Biochemist: The target is a MafI family immunity protein from Pseudomonadota: MENEIQRTIISLIQRFRGRLADELLDDYQSTAEHGEWGVAFENLCEQLFEFDVFPSEQEFQNICELGESMKIDPQKWCFLAPPKS

The starting binder is a nanobody, numbered sequentially along its chain: QVQLVESGGGLVQAGDSLTLSCAASGRTRSIRAFGWFRQHPGKEREFVASIRWSDDSEYYADSVKGRFTISRDDVKNMVYLQMNSLKPEDTAVYYCAAFMLADSTTGGKLKSYWGQGTQVTVSS

Here is the predicted structure of the unmutated complex.
């Protein structure tokens, strides 16, 4: 049985197909599949920040929940909040 | 290369307000977001609020939403935290943080700078 965190990270990565390069997303997916979930998550967040790809409200909530479940310091994603609509 | 200095902390009563300030100096042009964090005695540092420089997008921890407001002044390179309706559980050292990406030679890794902190104490 796959870990819930692993499935969630991979699902999150796939939501950014078309907005980040496939080569990056494939790398992060592989990283997560090999059990390095925190690394995959942090790399994704850094690339979203690098390329000004702002997650939707739902995507950002998923990022927050995932980071909290892995006990990662919010400094790694807090800057990704979408503009208020 | 970025220095952050917090100020405005102090001892107040429950229900009071305080405004914290964070002055940024040095190579501030690369800063893309600011945040406030706090550390309660004996606990890990926790997130309070953040603001993105490009579009003023704000984000707040649930525990402070509706009571705290982050804002900025780009002319002065200042970031503020307005804290209203303070509670004893808000007692902590408050830290300002600035977020940027490292230069291209490091592959775009996140770089953060932190101030030394300012104490806020809320007595009942």
């Amino acid at each position: 049985m796959e870990n819930e965190i692993q499935r969630t990270i991979i699902s999150l990565i796939q939501r950014f197909r078309g907005r980040l390069a496939d080569e990056l997303l494939d790398d992060y997916q592989s990283t997560a599949e090999h059990g390095e979930w925190g690394v995959a998550f942090e790399n994704l967040c850094e690339q979203l920040f690098e390329f000004d790809v702002f997650p939707s409200e739902q995507e950002f909530q998923n990022i927050c929940e995932l980071g909290e479940s892995m006990k990662i310091d919010p400094q790694k994603w807090c800057f990704l909040a979408p503009p208020k609509s | 290369q970025v220095q952050l200095v917090e100020s405005g902390g102090g001892l107040v009563q429950a229900g009071d307000s305080l405004t914290l300030s964070c002055a940024a100096s040095g190579r501030t042009r690369s800063i893309r977001a600011f945040g406030w964090f706090r550390q309660h005695p004996g606990k890990e540092r926790e997130f309070v609020a953040s603001i993105r420089w490009s579009d003023d997008s704000e984000y707040y921890a649930d525990s402070v939403k509706g009571r705290f407001t982050i804002s900025r002044d780009d002319v002065k390179n200042m970031v503020y935290l307005q804290m209203n309706s303070l509670k004893p559980e808000d007692t902590a050292v408050y830290y300002c943080a600035a977020f940027m990406l490292a230069d291209s030679t490091t592959g775009g890794k996140l770089k953060s700078y932190w101030g030394q902190g300012t104490q806020v104490t809320v007595s009942s």

Structural biologist: All structures and binding effects here come from predictions, not measurements.

Biochemist: My colleague expects A33->V with M100->V to bind more poorly than the starting design, our reference. Is that true?

Structural biologist: Yes, predicted binding is weaker. A33 in CDR1 only grazes target F79, and M100 in CDR3 grazes target F49. With both valines, no reliable pose emerges. Their branched side chains may disturb the loops, but neither can be blamed individually.

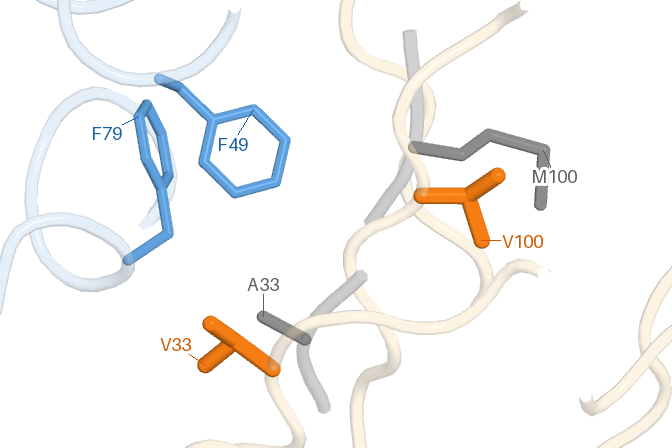
A33->V and M100->V near target F49 and F79, with old side chains gray, new ones orange and target residues blue. Only one of the repeated predictions is pictured each time, with dashes for its possible hydrogen bonds; the discussion ignores those that don't recur across predictions.

Biochemist: Which direction does affinity move with R52->W and D55->W, both in CDR2?

Structural biologist: Sharply downward, as predicted. R52 lies against target F54 and hydrogen-bonds to the target backbone at F79 and A81, while D55 just brushes target F54 and P83. The double tryptophan candidate has no dependable pose, perhaps through crowding and the loss of those bonds.

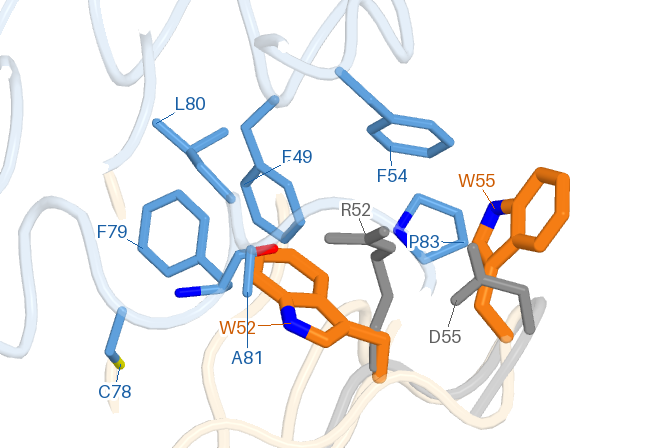
R52->W and D55->W laid onto the earlier pose, near target F54, F79, A81 and P83.

Biochemist: Tell me plainly whether L101->F helps or harms binding.

Structural biologist: It helps in the prediction, and becomes the reference. In CDR3, leucine rests on target F49 and E50; phenylalanine keeps both and reaches E46. The broader ring probably covers this helical surface better. Binder G108 also gains a backbone hydrogen bond to target E50, though a few other CDR3 contacts drop away.

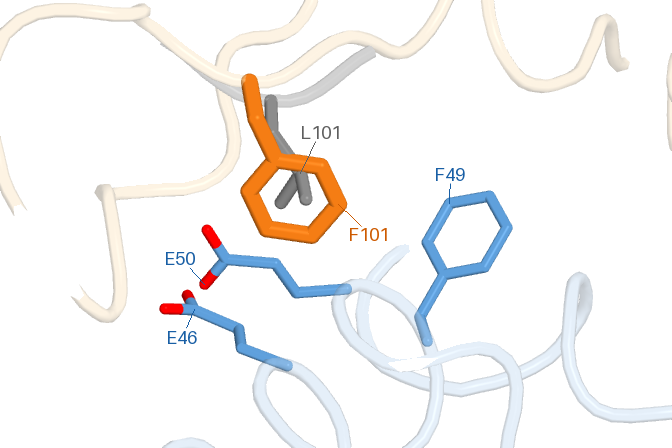
L101->F beside target E46, F49 and E50.

Biochemist: Does E58->F bind more poorly than the reference, as my colleague thinks?

Structural biologist: No, it is predicted to bind more strongly, and we carry it forward. E58 in CDR2 forms a salt bridge with target K84 in the starting design, but hardly touches it in the reference. Phenylalanine packs against that lysine, plausibly along its hydrocarbon stem. Binder F99 also gains packing on target C78 and F79, while the G108 bond disappears.

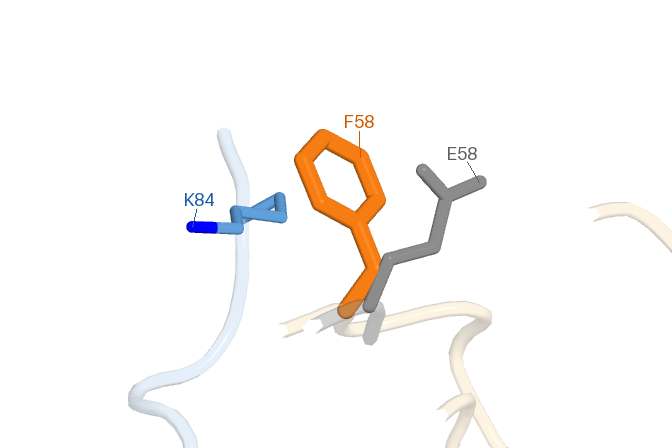
E58->F beside target K84.

Biochemist: Which way does affinity go with S57->G?

Structural biologist: Steeply down, by prediction. This CDR2 serine hydrogen-bonds to the backbone of target P82, whereas glycine only skims A81 through P83. The binder's R45 salt bridge to target D73 goes too. Glycine's flexibility may unsettle the loop.

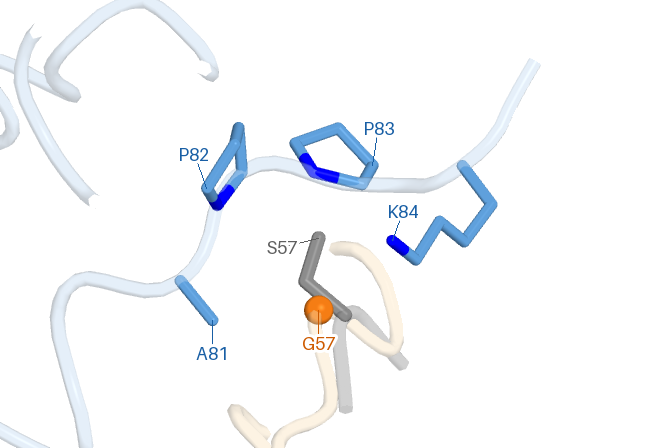
S57->G near target A81, P82, P83 and K84.

Biochemist: Does R52->M help or harm?

Structural biologist: It harms predicted binding badly, leaving no trustworthy pose. Methionine is long and flexible like arginine, but cannot donate the hydrogen bonds to the target backbone at F79 and A81. Greasy contact alone seems insufficient here.

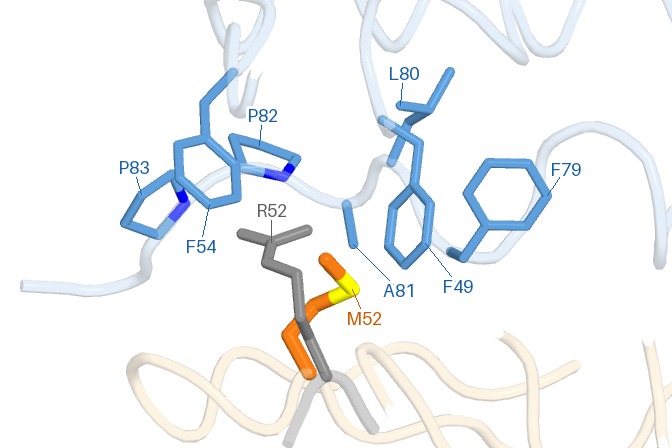
R52->M near target F54, F79 and A81.

Biochemist: My colleague suspects F101->Q binds more poorly than the reference. Does it?

Structural biologist: Yes, according to the prediction. The ring covers target F49 and E50, while glutamine makes no lasting target contact. Together with the leucine comparison, this suggests the position favors a broad hydrophobic side chain, despite the glutamates nearby.

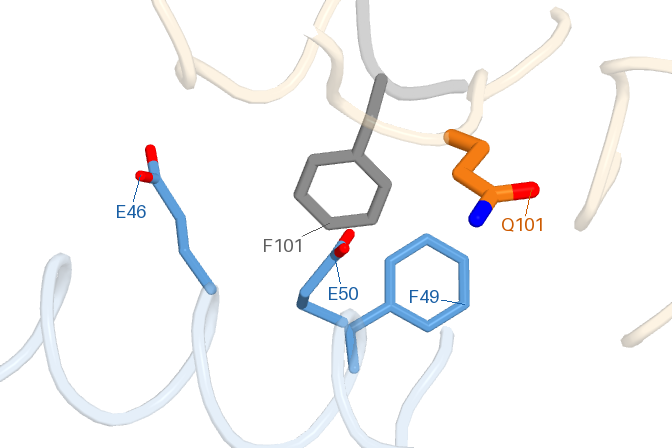
F101->Q beside target E46, F49 and E50.

Biochemist: Where does affinity move with F58->T?

Structural biologist: Downward, in the model. Threonine gives up the packing on target K84 and barely reaches A81, and binder F99 loses contact with target F79. Like glutamate, threonine probably offers the lysine too little nonpolar surface.

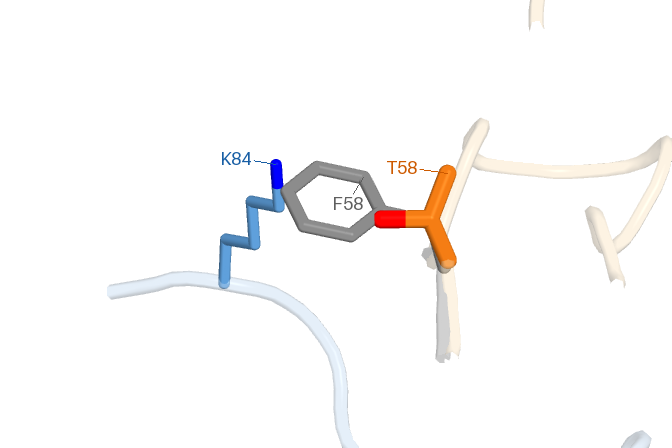
F58->T beside target K84.

Biochemist: Plainly, does R52->W on its own help or harm?

Structural biologist: It does great harm to predicted binding, and no convincing pose remains, even without the D55 change. Tryptophan could in principle pack on target F54, but its rigid ring presumably cannot reproduce arginine's bonds to the backbone of target F79 and A81.

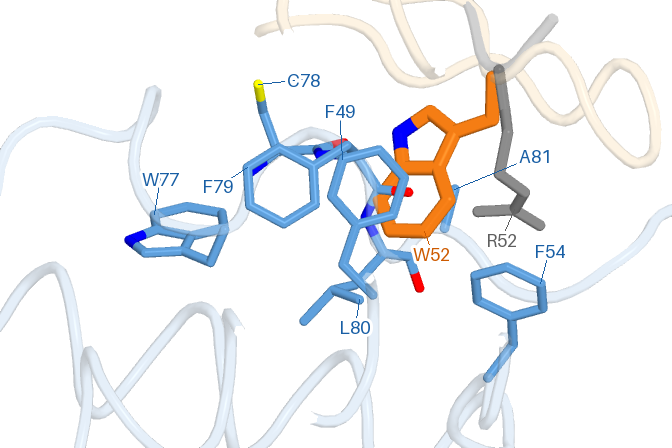
R52->W laid onto the earlier pose, near target F54, F79 and A81.

Biochemist: Is my colleague right that F99->V binds more poorly than the reference?

Structural biologist: Yes, far more poorly, as computed. This CDR3 ring spans target Q75, C78 and F79; valine retains only F79. Binder A33 and S50 pick up contact with target F79, but L110 loses it and Y59 leaves target C78. Valine looks too small to fill this central space.

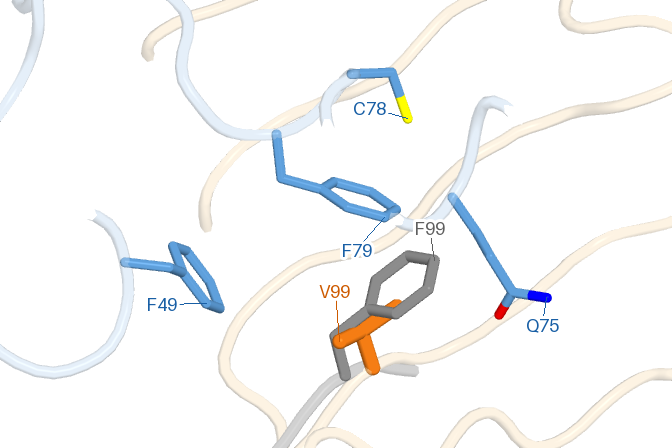
F99->V among target F49, Q75, C78 and F79.

Biochemist: Which direction does S50->N take the affinity?

Structural biologist: The prediction drops a long way. S50 in CDR2 sits against target C78 and hydrogen-bonds to its backbone. Asparagine keeps the packing but loses the bond. It is polar too, but its longer side chain probably puts the donor out of position.

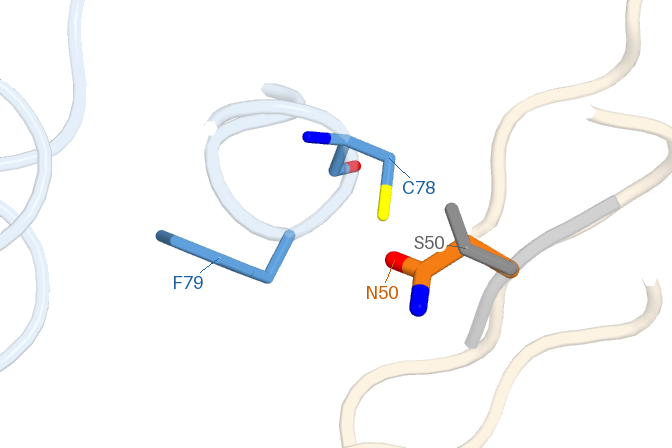
S50->N beside target C78 and F79.

Biochemist: Tell me whether S50->F with S57->H helps or harms.

Structural biologist: The pair severely harms predicted binding, and the pose becomes uncertain. Rings replace the small hydroxyl side chains that bond to the target backbone at C78 and P82. Crowding is plausible, though this candidate cannot separate the two changes.

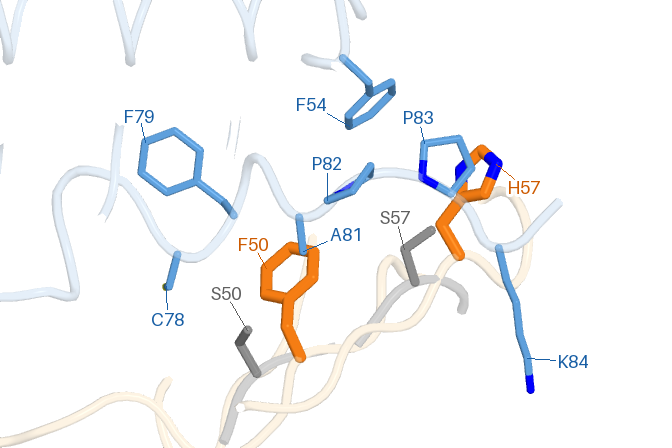
S50->F and S57->H near target C78, F79, A81 and P82.

Biochemist: My colleague thinks S50->K binds more poorly than the reference. Is that so?

Structural biologist: Yes, predicted binding is much weaker, with no credible pose. Lysine brings length and charge where serine nestles against target C78. Every replacement so far is larger than serine, which suggests a tight space needing a short hydrogen-bond donor.

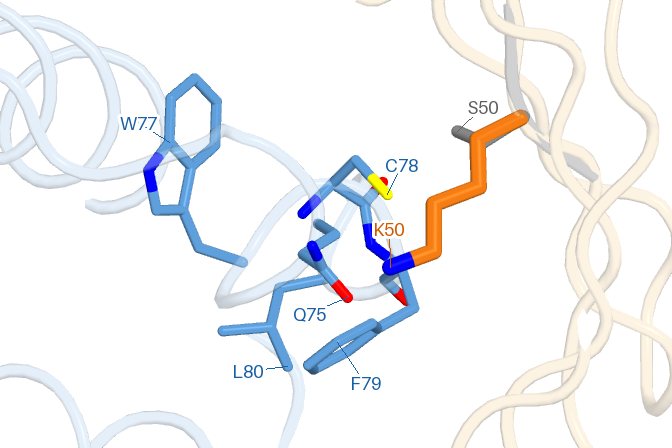
S50->K laid onto the earlier pose, near target W77, C78 and F79.

Biochemist: Which way does affinity move with R32->K and G108->R?

Structural biologist: Upward in the prediction, making this the reference. In CDR1, lysine preserves arginine's salt bridge to target D52 and its packing and backbone bond at F49, losing the backbone bond to E50. In CDR3, G108 scarcely touches target E50, whereas arginine packs against it. Positive charge may suit this acidic patch, but neither change can take the credit alone.

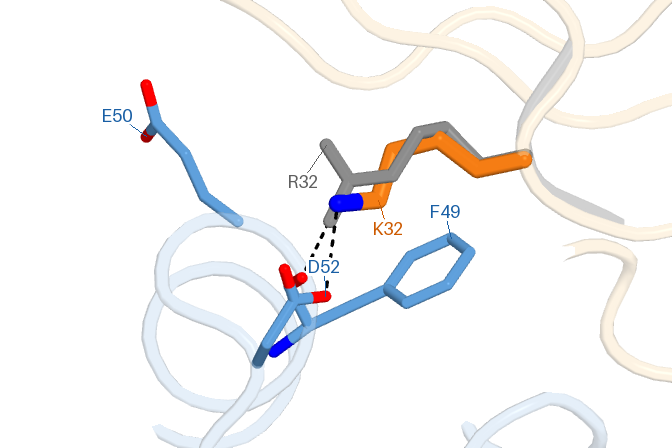
R32->K beside target F49, E50 and D52.

Biochemist: Does S54->R help or harm?

Structural biologist: It harms predicted binding greatly. This CDR2 serine has no steady target contact, while arginine packs on target D52 and forms a salt bridge with it. Those gains don't explain the result. Binder K32 already pairs with that aspartate, so competition between the positive charges is one possibility.

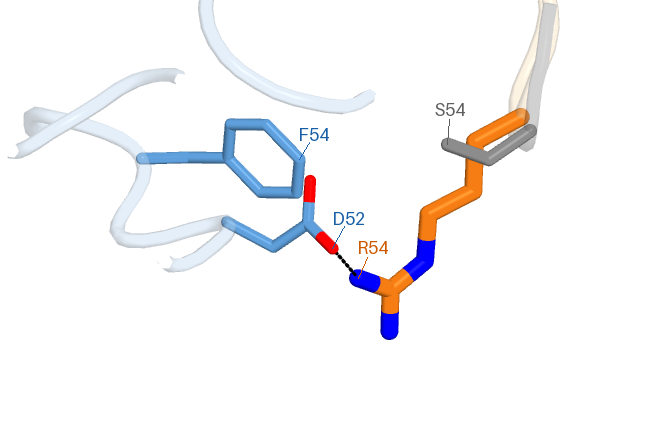
S54->R near target D52 and F54.

Biochemist: On the current reference, does S57->G bind more poorly, as my colleague believes?

Structural biologist: Yes, the predicted loss is again large. Here serine only brushes target A81 through K84, without the earlier hydrogen bond, and glycine brushes P82 and P83. Binder D55 gains contact with target P83, as before. These small differences explain little, so a looser CDR2 is an inference that fits both glycine candidates better than a lost bond does.

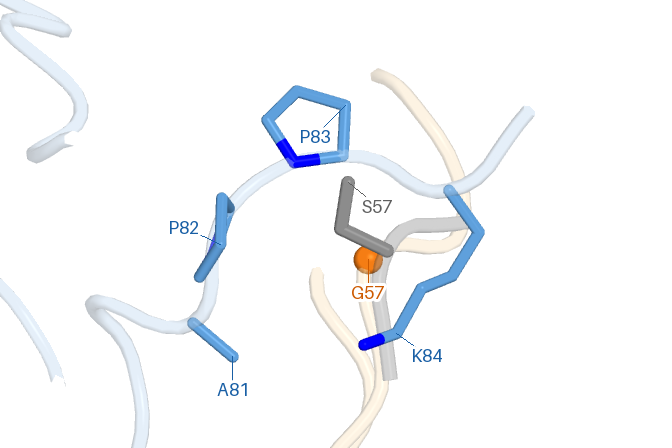
S57->G near target A81, P82, P83 and K84.

Biochemist: Which design is best overall?

Structural biologist: The one carrying R32->K, E58->F, L101->F and G108->R. Its predicted binding is far better than the start's, and its interface is modelled with confidence.

Its sequence is: QVQLVESGGGLVQAGDSLTLSCAASGRTRSIKAFGWFRQHPGKEREFVASIRWSDDSFYYADSVKGRFTISRDDVKNMVYLQMNSLKPEDTAVYYCAAFMFADSTTGRKLKSYWGQGTQVTVSS

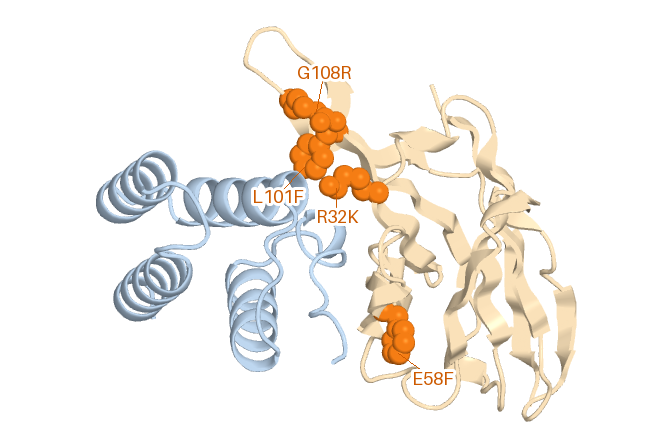
The final complex, target pale blue and binder pale orange, with side chains that differ from the start as orange spheres.

Biochemist: What does this target want from a binder?

Structural biologist: The predictions favor aromatic packing combined with precise hydrogen bonds to exposed backbone. Binder F99 spans target F49, Q75, C78 and F79, F101 covers the helix at E46, F49 and E50, and F58 rests on K84. Along the target's loop, they favor a small serine at binder position 50 for the C78 backbone and arginine at 52 for the F79 and A81 backbone, with serine retained at 57.

Binder K32 and R108, favored as a pair, meet target D52 and E50. Binder F37, R45, F47, Y59, L110, S112 and W114 supply further contacts, though no candidate changes them.

The predictions argue against shrinking the aromatic residues, enlarging S50, replacing R52, putting glycine at 57, or pairing valines at 33 and 100. They also disfavor arginine at 54, even though it adds a salt bridge.